Q: What stands out at this site on the target, an anti-anti-sigma factor from Cellulomonas?

A: A leucine on one of its helices, which two binder helices touch at once. The structures and binding effects here are all computed predictions, not measurements.

Q: The target sequence is MPPATPSDHRGPAGEVTTRTGTSDGIVVVLTGEVDAGLQPQMDAALDAVVRSGGAGGLVVDAEELTYIDSVGVSFLLRLREHTGGGRLTVLGTPPRVRTLLDLIGVTSRFDLHDRI

The 83-residue starting minibinder, our first parent, is DDDEEEEEIIELAEEIAAQAEAAAEEAEESGEENLWYYIDRFLKSVQKIAQRVEKNPKLQERIQKIFEKVWEKFLEAWRRKRQ

Folding the sequences together gives this model.
Amino acid sequence: MPPATPSDHRGPAGEVTTRTGTSDGIVVVLTGEVDAGLQPQMDAALDAVVRSGGAGGLVVDAEELTYIDSVGVSFLLRLREHTGGGRLTVLGTPPRVRTLLDLIGVTSRFDLHDRI
Amino acid sequence: DDDEEEEEIIELAEEIAAQAEAAAEEAEESGEENLWYYIDRFLKSVQKIAQRVEKNPKLQERIQKIFEKVWEKFLEAWRRKRQ
């Protein structure tokens, strides 16, 4: 197994997955580097959330996220619009996400938890 | 020096907001995928500004006032498509 180099490989590829949380809600898990390259995974996660109808709640787990860009933030906004009237909980929120949400004035639509 | 850079950033934010508001109006007349396409473009532009104002909370507050009505316009377009 060849070793990764810093300039050519940034470690494990990012992932966007879902799992069942408490109360049969959905947890969307973001790991590694999340950008436009993961659009199919983000689409699949959104489809799962839409099929559930938001019942049982929705949480985004970003504790293992290492990079996110505006495409990833757009994904968070899409998820938020499918949580009904509540705030979308995000665990392990990167500071850049908080700053961007603040700048567009939507932070009150989220329950943002800093990283452990 | 710093004042001139801040005014350049404000002018840029105003241009971004105007383009995004126009896009939101266009997206009301087209498909939902076009709405999120324009939202994505708006957020990409905001991210660039966020990097430039990261350590300037007063400027962030001014920019937030410019951008907040843009999101409300997108949200209204989104709600209308879902009705």
């Amino acid at each position: 197994m060849p070793p990764a180099t810093p300039s050519d490989h940034r470690g494990p590829a990012g992932e966007v997955t879902t799992r069942t949380g408490t109360s049969d809600g959905i947890v969307v898990v973001l790991t590694g580097e999340v950008d436009a390259g993961l659009q199919p995974q983000m689409d699949a996660a959104l489809d799962a959330v839409v099929r559930s109808g938001g019942a049982g709640g929705l949480v985004v787990d970003a504790e293992e996220l290492t990079y996110i860009d505006s495409v990833g933030v757009s994904f968070l906004l899409r998820l938020r619009e499918h949580t009904g009237g509540g705030r979308l909980t995000v665990l392990g929120t990167p500071p850049r996400v908080r700053t961007l949400l603040d700048l567009i004035g939507v932070t009150s639509r989220f329950d943002l938890h800093d990283r452990i | 020096d710093d004042d001139e850079e801040e005014e350049e950033i404000i002018e840029l934010a105003e241009e971004i907001a105007a383009q995004a508001e126009a896009a939101a109006e266009e997206a009301e007349e087209s498909g939902e995928e076009n709405l999120w396409y324009y939202i994505d473009r708006f957020l990409k532009s905001v991210q660039k500004i966020a990097q430039r104002v990261e350590k300037n909370p007063k400027l962030q507050e001014r920019i937030q006032k410019i951008f907040e009505k843009v999101w409300e316009k997108f949200l209204e377009a989104w709600r209308r498509k879902r009705q």

Binder Leu43 packs on target Ser74, Leu77 and Ile104, binder Leu75 meets target Glu81, and binder Trp78 grazes Glu81 and His82. Could L43H, L75Y and W78F boost binding?

A: No, predicted binding falls sharply, and no reliable pose emerges. Polar histidine probably suits that greasy patch poorly, though no edit is isolated.

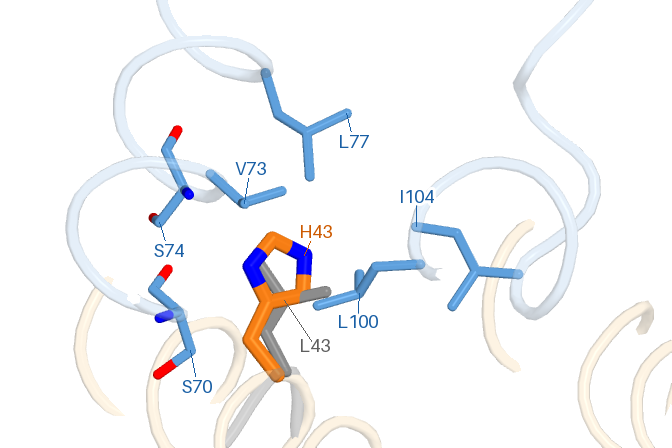
L43H overlaid on the parent's pose near target Leu77 and Ile104, with the old side chain gray, the new orange and target residues blue. Each close-up shows one of several predicted models, with close polar atoms joined by dashes; the discussion ignores those that don't recur across predictions.

Q: Binder Trp36 lies on target Leu77 and Arg78, and binder Ala50 brushes target Thr99 and Leu103. Do W36Y, A50L and W78Y tighten or loosen the modelled complex?

A: They loosen it greatly. Leu50 reaches target Arg96, Thr99 and Leu100, but Tyr36 loses Leu77, perhaps because its ring is smaller.

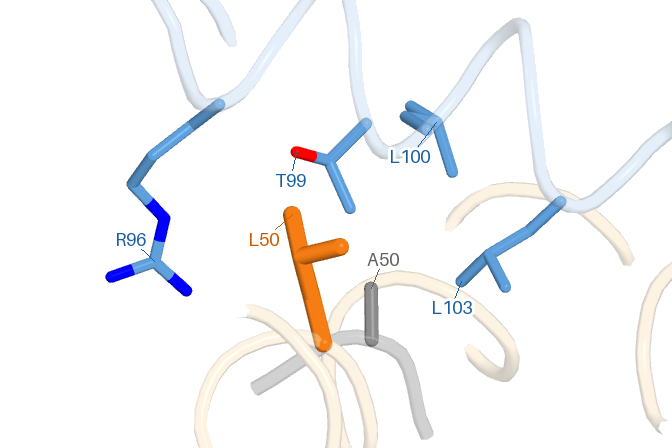
A50L beside target Arg96, Thr99 and Leu100.

Q: Binder Val46 contacts target Leu100, Leu103 and Ile104, while binder Arg82 skims target Glu81 and His82. Are V46D, A50G and R82Q an upgrade?

A: No, a large predicted downgrade, without a dependable pose. Burying aspartate among hydrophobic residues is probably costly, and glycine may weaken the helix.

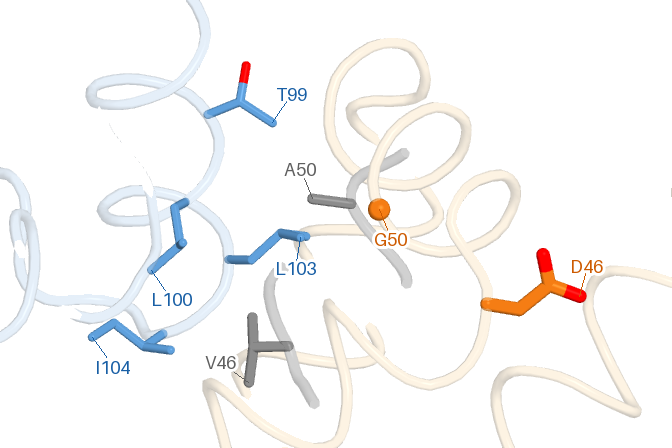
V46D and A50G on the parent's pose, near target Leu100, Leu103 and Ile104.

Q: Binder Phe42 rests on target Ile104, and binder Lys44 hardly reaches target Ser70. How do F42D, K44I and R82N alter recognition?

A: Predicted recognition worsens drastically, leaving the pose uncertain. Swapping an aromatic ring for a charge beside Ile104 is a plausible cause.

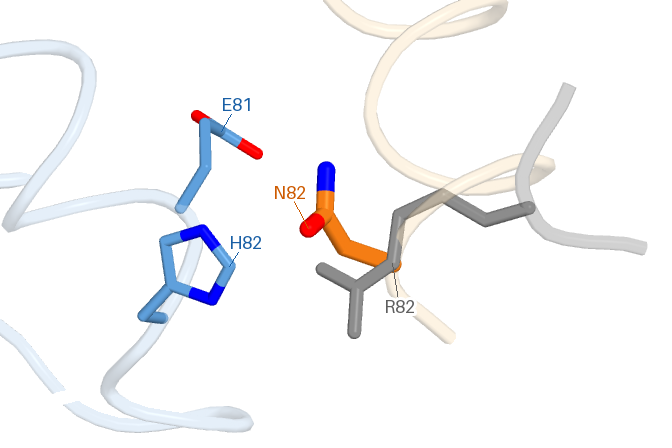
R82N on the parent's pose, near target Glu81 and His82.

Q: Binder Asp40 hydrogen-bonds to target Ser74, binder Gln51 grazes target Arg96, and binder Ile63 meets target Leu103. What is expected of D40R, Q51N and I63G?

A: Much weaker predicted binding, with no trustworthy pose. Arginine may be repelled by target Arg78, and glycine may destabilise the third helix.

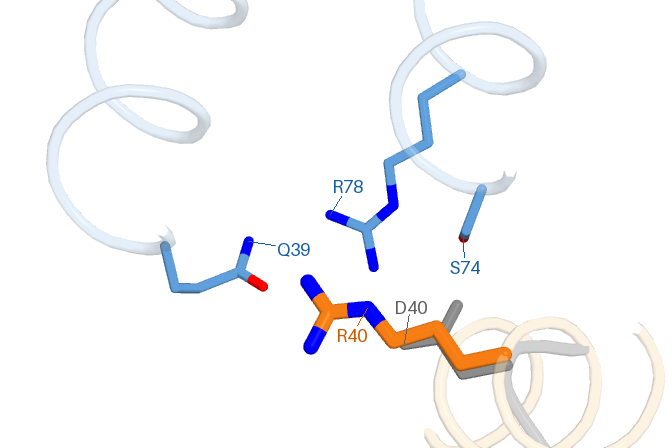
D40R on the parent's pose, near target Ser74 and Arg78.

Q: Binder Glu5 has no steady contact, binder Gln64 touches target Leu103 and Gly105, and binder Trp71 covers target Leu77 and Val106. How does E5I, Q64K, W71I compare with the parent?

A: It is predicted to bind about equally, so the parent stays. Lys64 forms a salt bridge with target Asp102, and Ile71 meets Ile104 and Val106. Lost packing on target Leu100 may offset the gain.

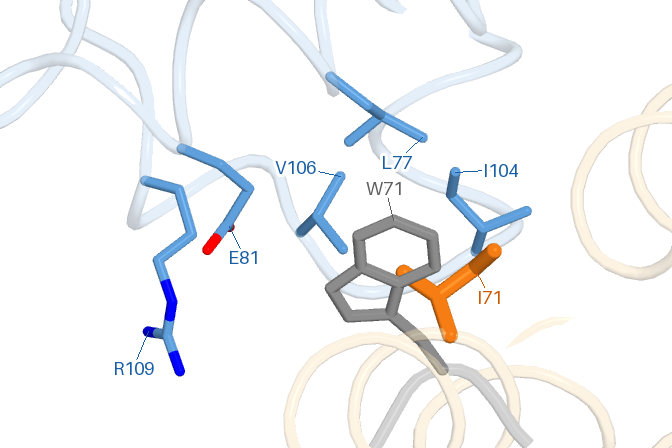
W71I near target Leu77, Ile104 and Val106.

Q: Binder Phe67 packs on target Leu103. Could F67M, with A50Y and W71I, boost binding?

A: No, it is predicted to reduce binding. Tyr50 spreads from target Arg96 to Leu103, but Met67 only brushes Leu103. Bulk at binder position 50 may displace its neighbours, since Val46 and Gln47 both leave target Leu100.

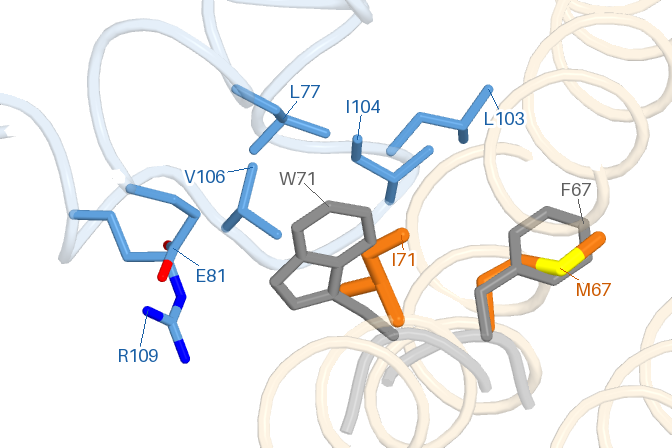
W71I and F67M near target Leu77, Leu103 and Val106.

Q: Returning to the binder residues against target Leu103 and Glu81, do Q64L, F67W and L75R tighten or loosen the model?

A: The modelled complex loosens greatly. Trp67 keeps Leu103, but Leu64 makes only glancing contact. Arg75 sits near target Arg109, where like charges probably repel.

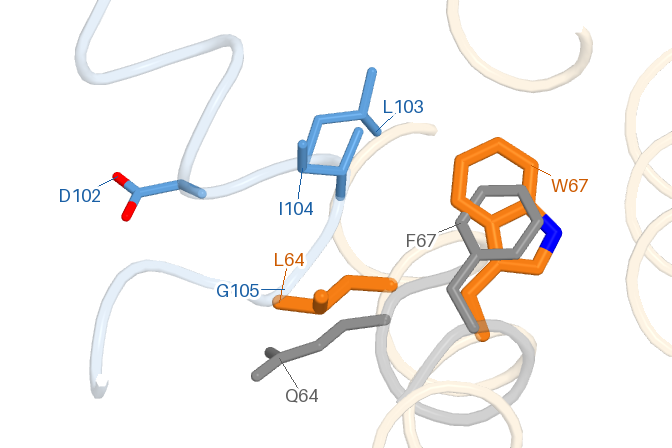
Q64L and F67W beside target Asp102, Leu103 and Gly105.

Q: Binder Gln47 touches target Asp69, Ser70 and Leu100, and hydrogen-bonds to Ser70's backbone. Is Q47I, with K44A and Q64E, an upgrade?

A: No, a steep predicted downgrade. Ile47 keeps the packing but cannot make that bond, and Glu64 lies against target Asp102, likely an unfavourable pairing of acids.

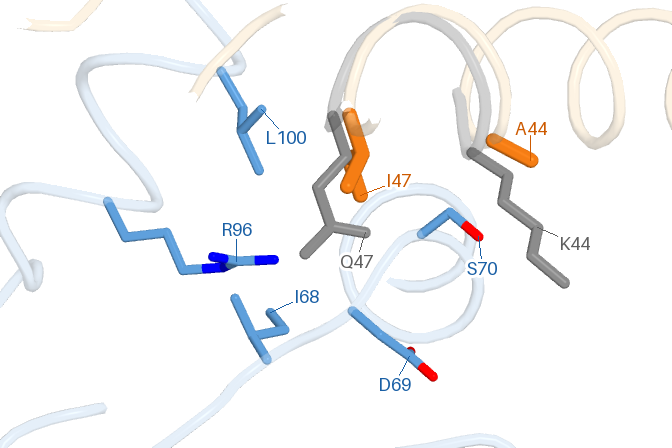
Q47I and K44A near target Asp69, Ser70 and Leu100.

Q: Binder Phe42 and Val46 share target Ile104. How do F42M, V46I and L75R alter recognition?

A: It worsens in the prediction. Met42 has no steady contact, Ile46 loses target Leu100, and Arg75 again approaches target Arg109. Poorer packing and repulsion may both contribute.

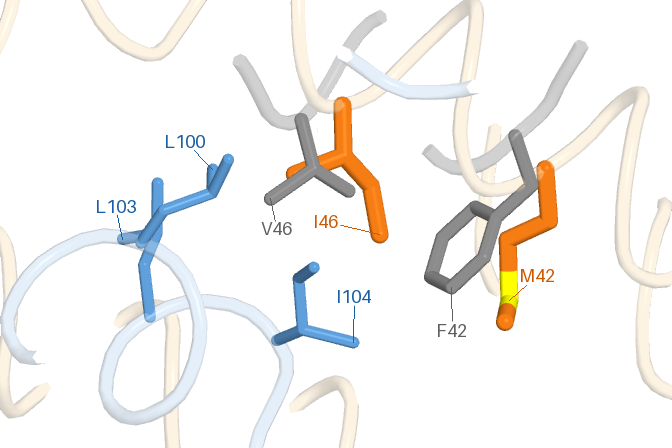
V46I and F42M near target Leu100, Leu103 and Ile104.

Q: Binder Val53 lightly touches target Leu103, beside Phe67's firmer contact. What is the expected effect of Q51W, V53F and F67V?

A: Greatly diminished predicted binding. Phe53 gains Leu103, but Val67 loses it and Trp51 finds no steady partner. The new ring apparently cannot replace the old one.

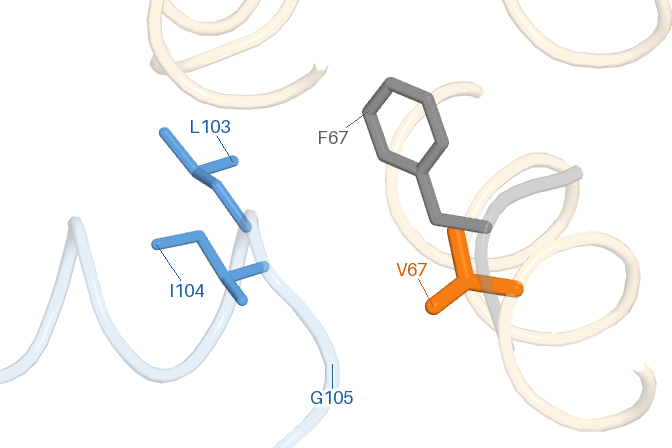
F67V near target Leu103, Ile104 and Gly105.

Q: Binder Asp40 bonds to target Ser74, while binder Val46 and Ile63 pack on target Leu103. How does D40S, V46A, I63T compare with the parent?

A: It is predicted to bind more tightly and becomes the parent. Ser40 packs on target Val71 and makes a backbone hydrogen bond with Ser70. Ala46 and Thr63 only graze Leu103, while binder Glu32 and Glu33 gain salt bridges to target Arg78. Smaller side chains may let the helix settle differently, though no edit can be credited alone.

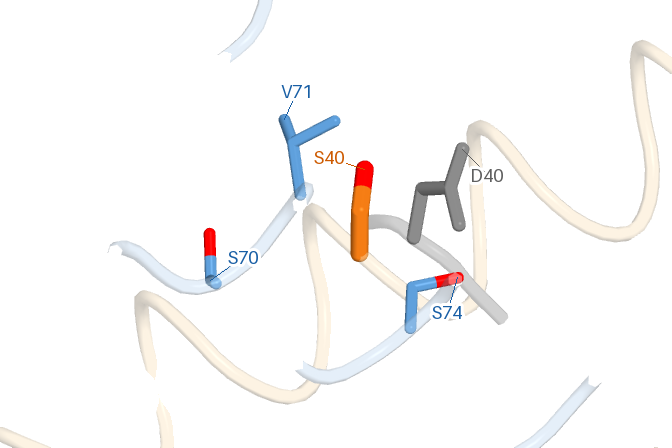
D40S near target Ser70, Val71 and Ser74.

Q: In this parent, binder Glu32 pairs with target Arg78, Phe42 still meets target Ile104, and Gln47 touches target Arg96 and Leu100. Could E32A, F42M and Q47I boost binding?

A: No, predicted binding drops steeply. Ile47 packs on target Ser70 and Leu100, but Ala32 and Met42 lack steady contacts. Both bridges to Arg78 vanish, which probably matters.

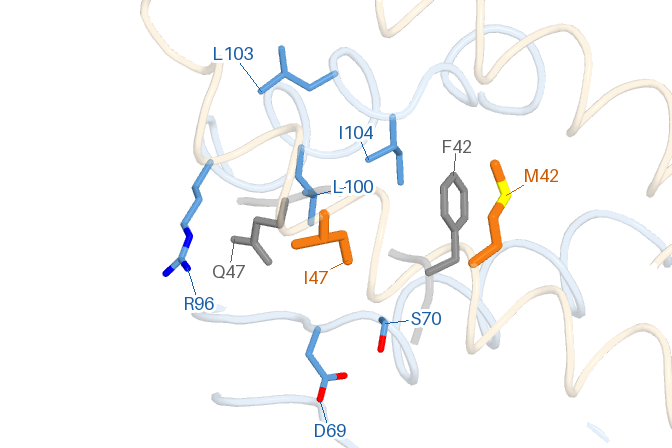
Q47I and F42M near target Ser70, Leu100 and Ile104.

Q: Binder Glu33 also pairs with Arg78, Gln64 bonds to target Asp102's backbone, and Phe67 covers target Leu103 and Ile104. Do E33F, Q64I and F67A tighten or loosen the model?

A: The modelled complex loosens severely, with no credible pose. Removing a charge pair, a hydrogen bond and a packing ring together is probably too much.

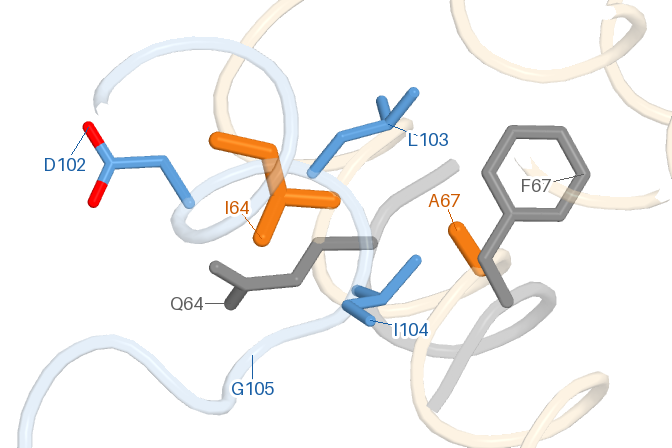
Q64I and F67A on the parent's pose, near target Asp102, Leu103 and Ile104.

Q: Again at the binder residues facing target Arg78, Ile104 and Arg96, are E32L, F42L and Q47E an upgrade?

A: No, a predicted downgrade. Glu47 gains a salt bridge with Arg96, but both bridges to Arg78 go and Leu42 scarcely reaches Ile104. Those losses seem to outweigh the gain.

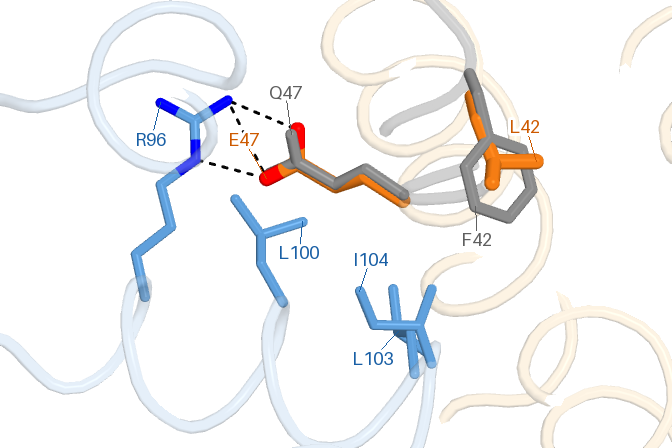
Q47E and F42L near target Arg96, Leu100 and Ile104.

Q: Binder Lys44 grazes target Ser70, Gln64 bonds to target Asp102, and Trp71 covers target Leu77, Ile104 and Val106. How do K44A, Q64K and W71T alter recognition?

A: Predicted recognition improves, and all three carry forward. Ala44 still grazes Ser70, Lys64 forms a salt bridge with Asp102, and Thr71 hydrogen-bonds to Ile104's backbone. Q64K appeared earlier in a level variant, so its benefit may depend on the accompanying edits.

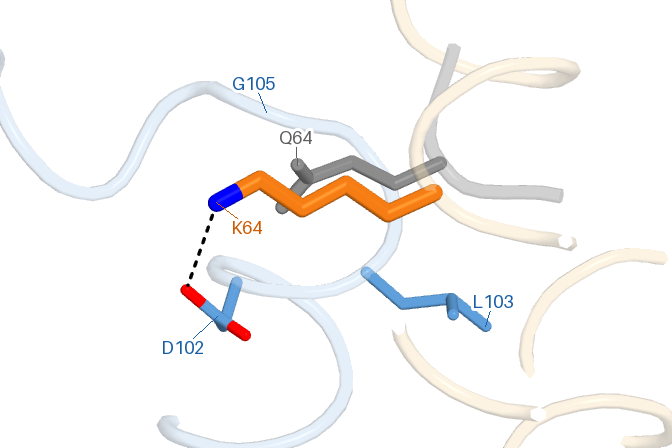
Q64K beside target Asp102, Leu103 and Gly105.

Q: Which design is best overall?

A: This one, with D40S, K44A, V46A, I63T, Q64K and W71T, is predicted to bind far better than the start: DDDEEEEEIIELAEEIAAQAEAAAEEAEESGEENLWYYISRFLASAQKIAQRVEKNPKLQERTKKIFEKVTEKFLEAWRRKRQ

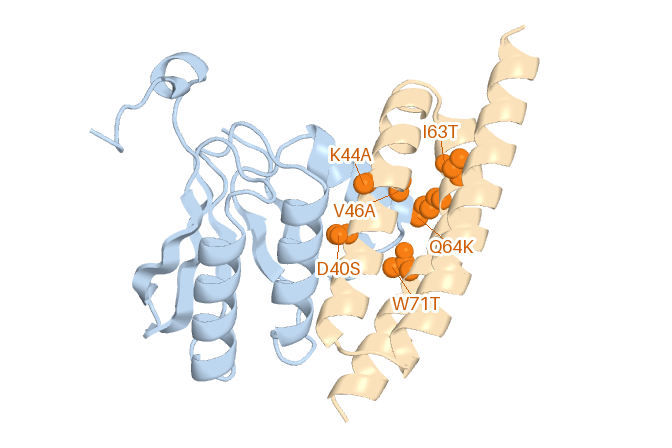
The final complex, with the target pale blue, the binder pale orange and changed side chains as orange spheres.

Q: What does this target want from a binder?

A: The predictions favor hydrophobic cover for target Leu103 and Ile104, from binder Phe42, Leu43, Ile49 and Phe67, with Trp36 on target Leu77. Around that patch they favor complementary charges: binder Glu32 and Glu33 for target Arg78, and Lys64 for target Asp102. Small polar residues at binder 40 and 71 accompany backbone hydrogen bonds, alanine fits at 46, and Gln47 rests on target Leu100.

They disfavor acids at binder 42, 46 or 64, arginine at 40 or 75, bulk at 50, and replacing either phenylalanine. Since the edits always come in groups, each preference remains an inference.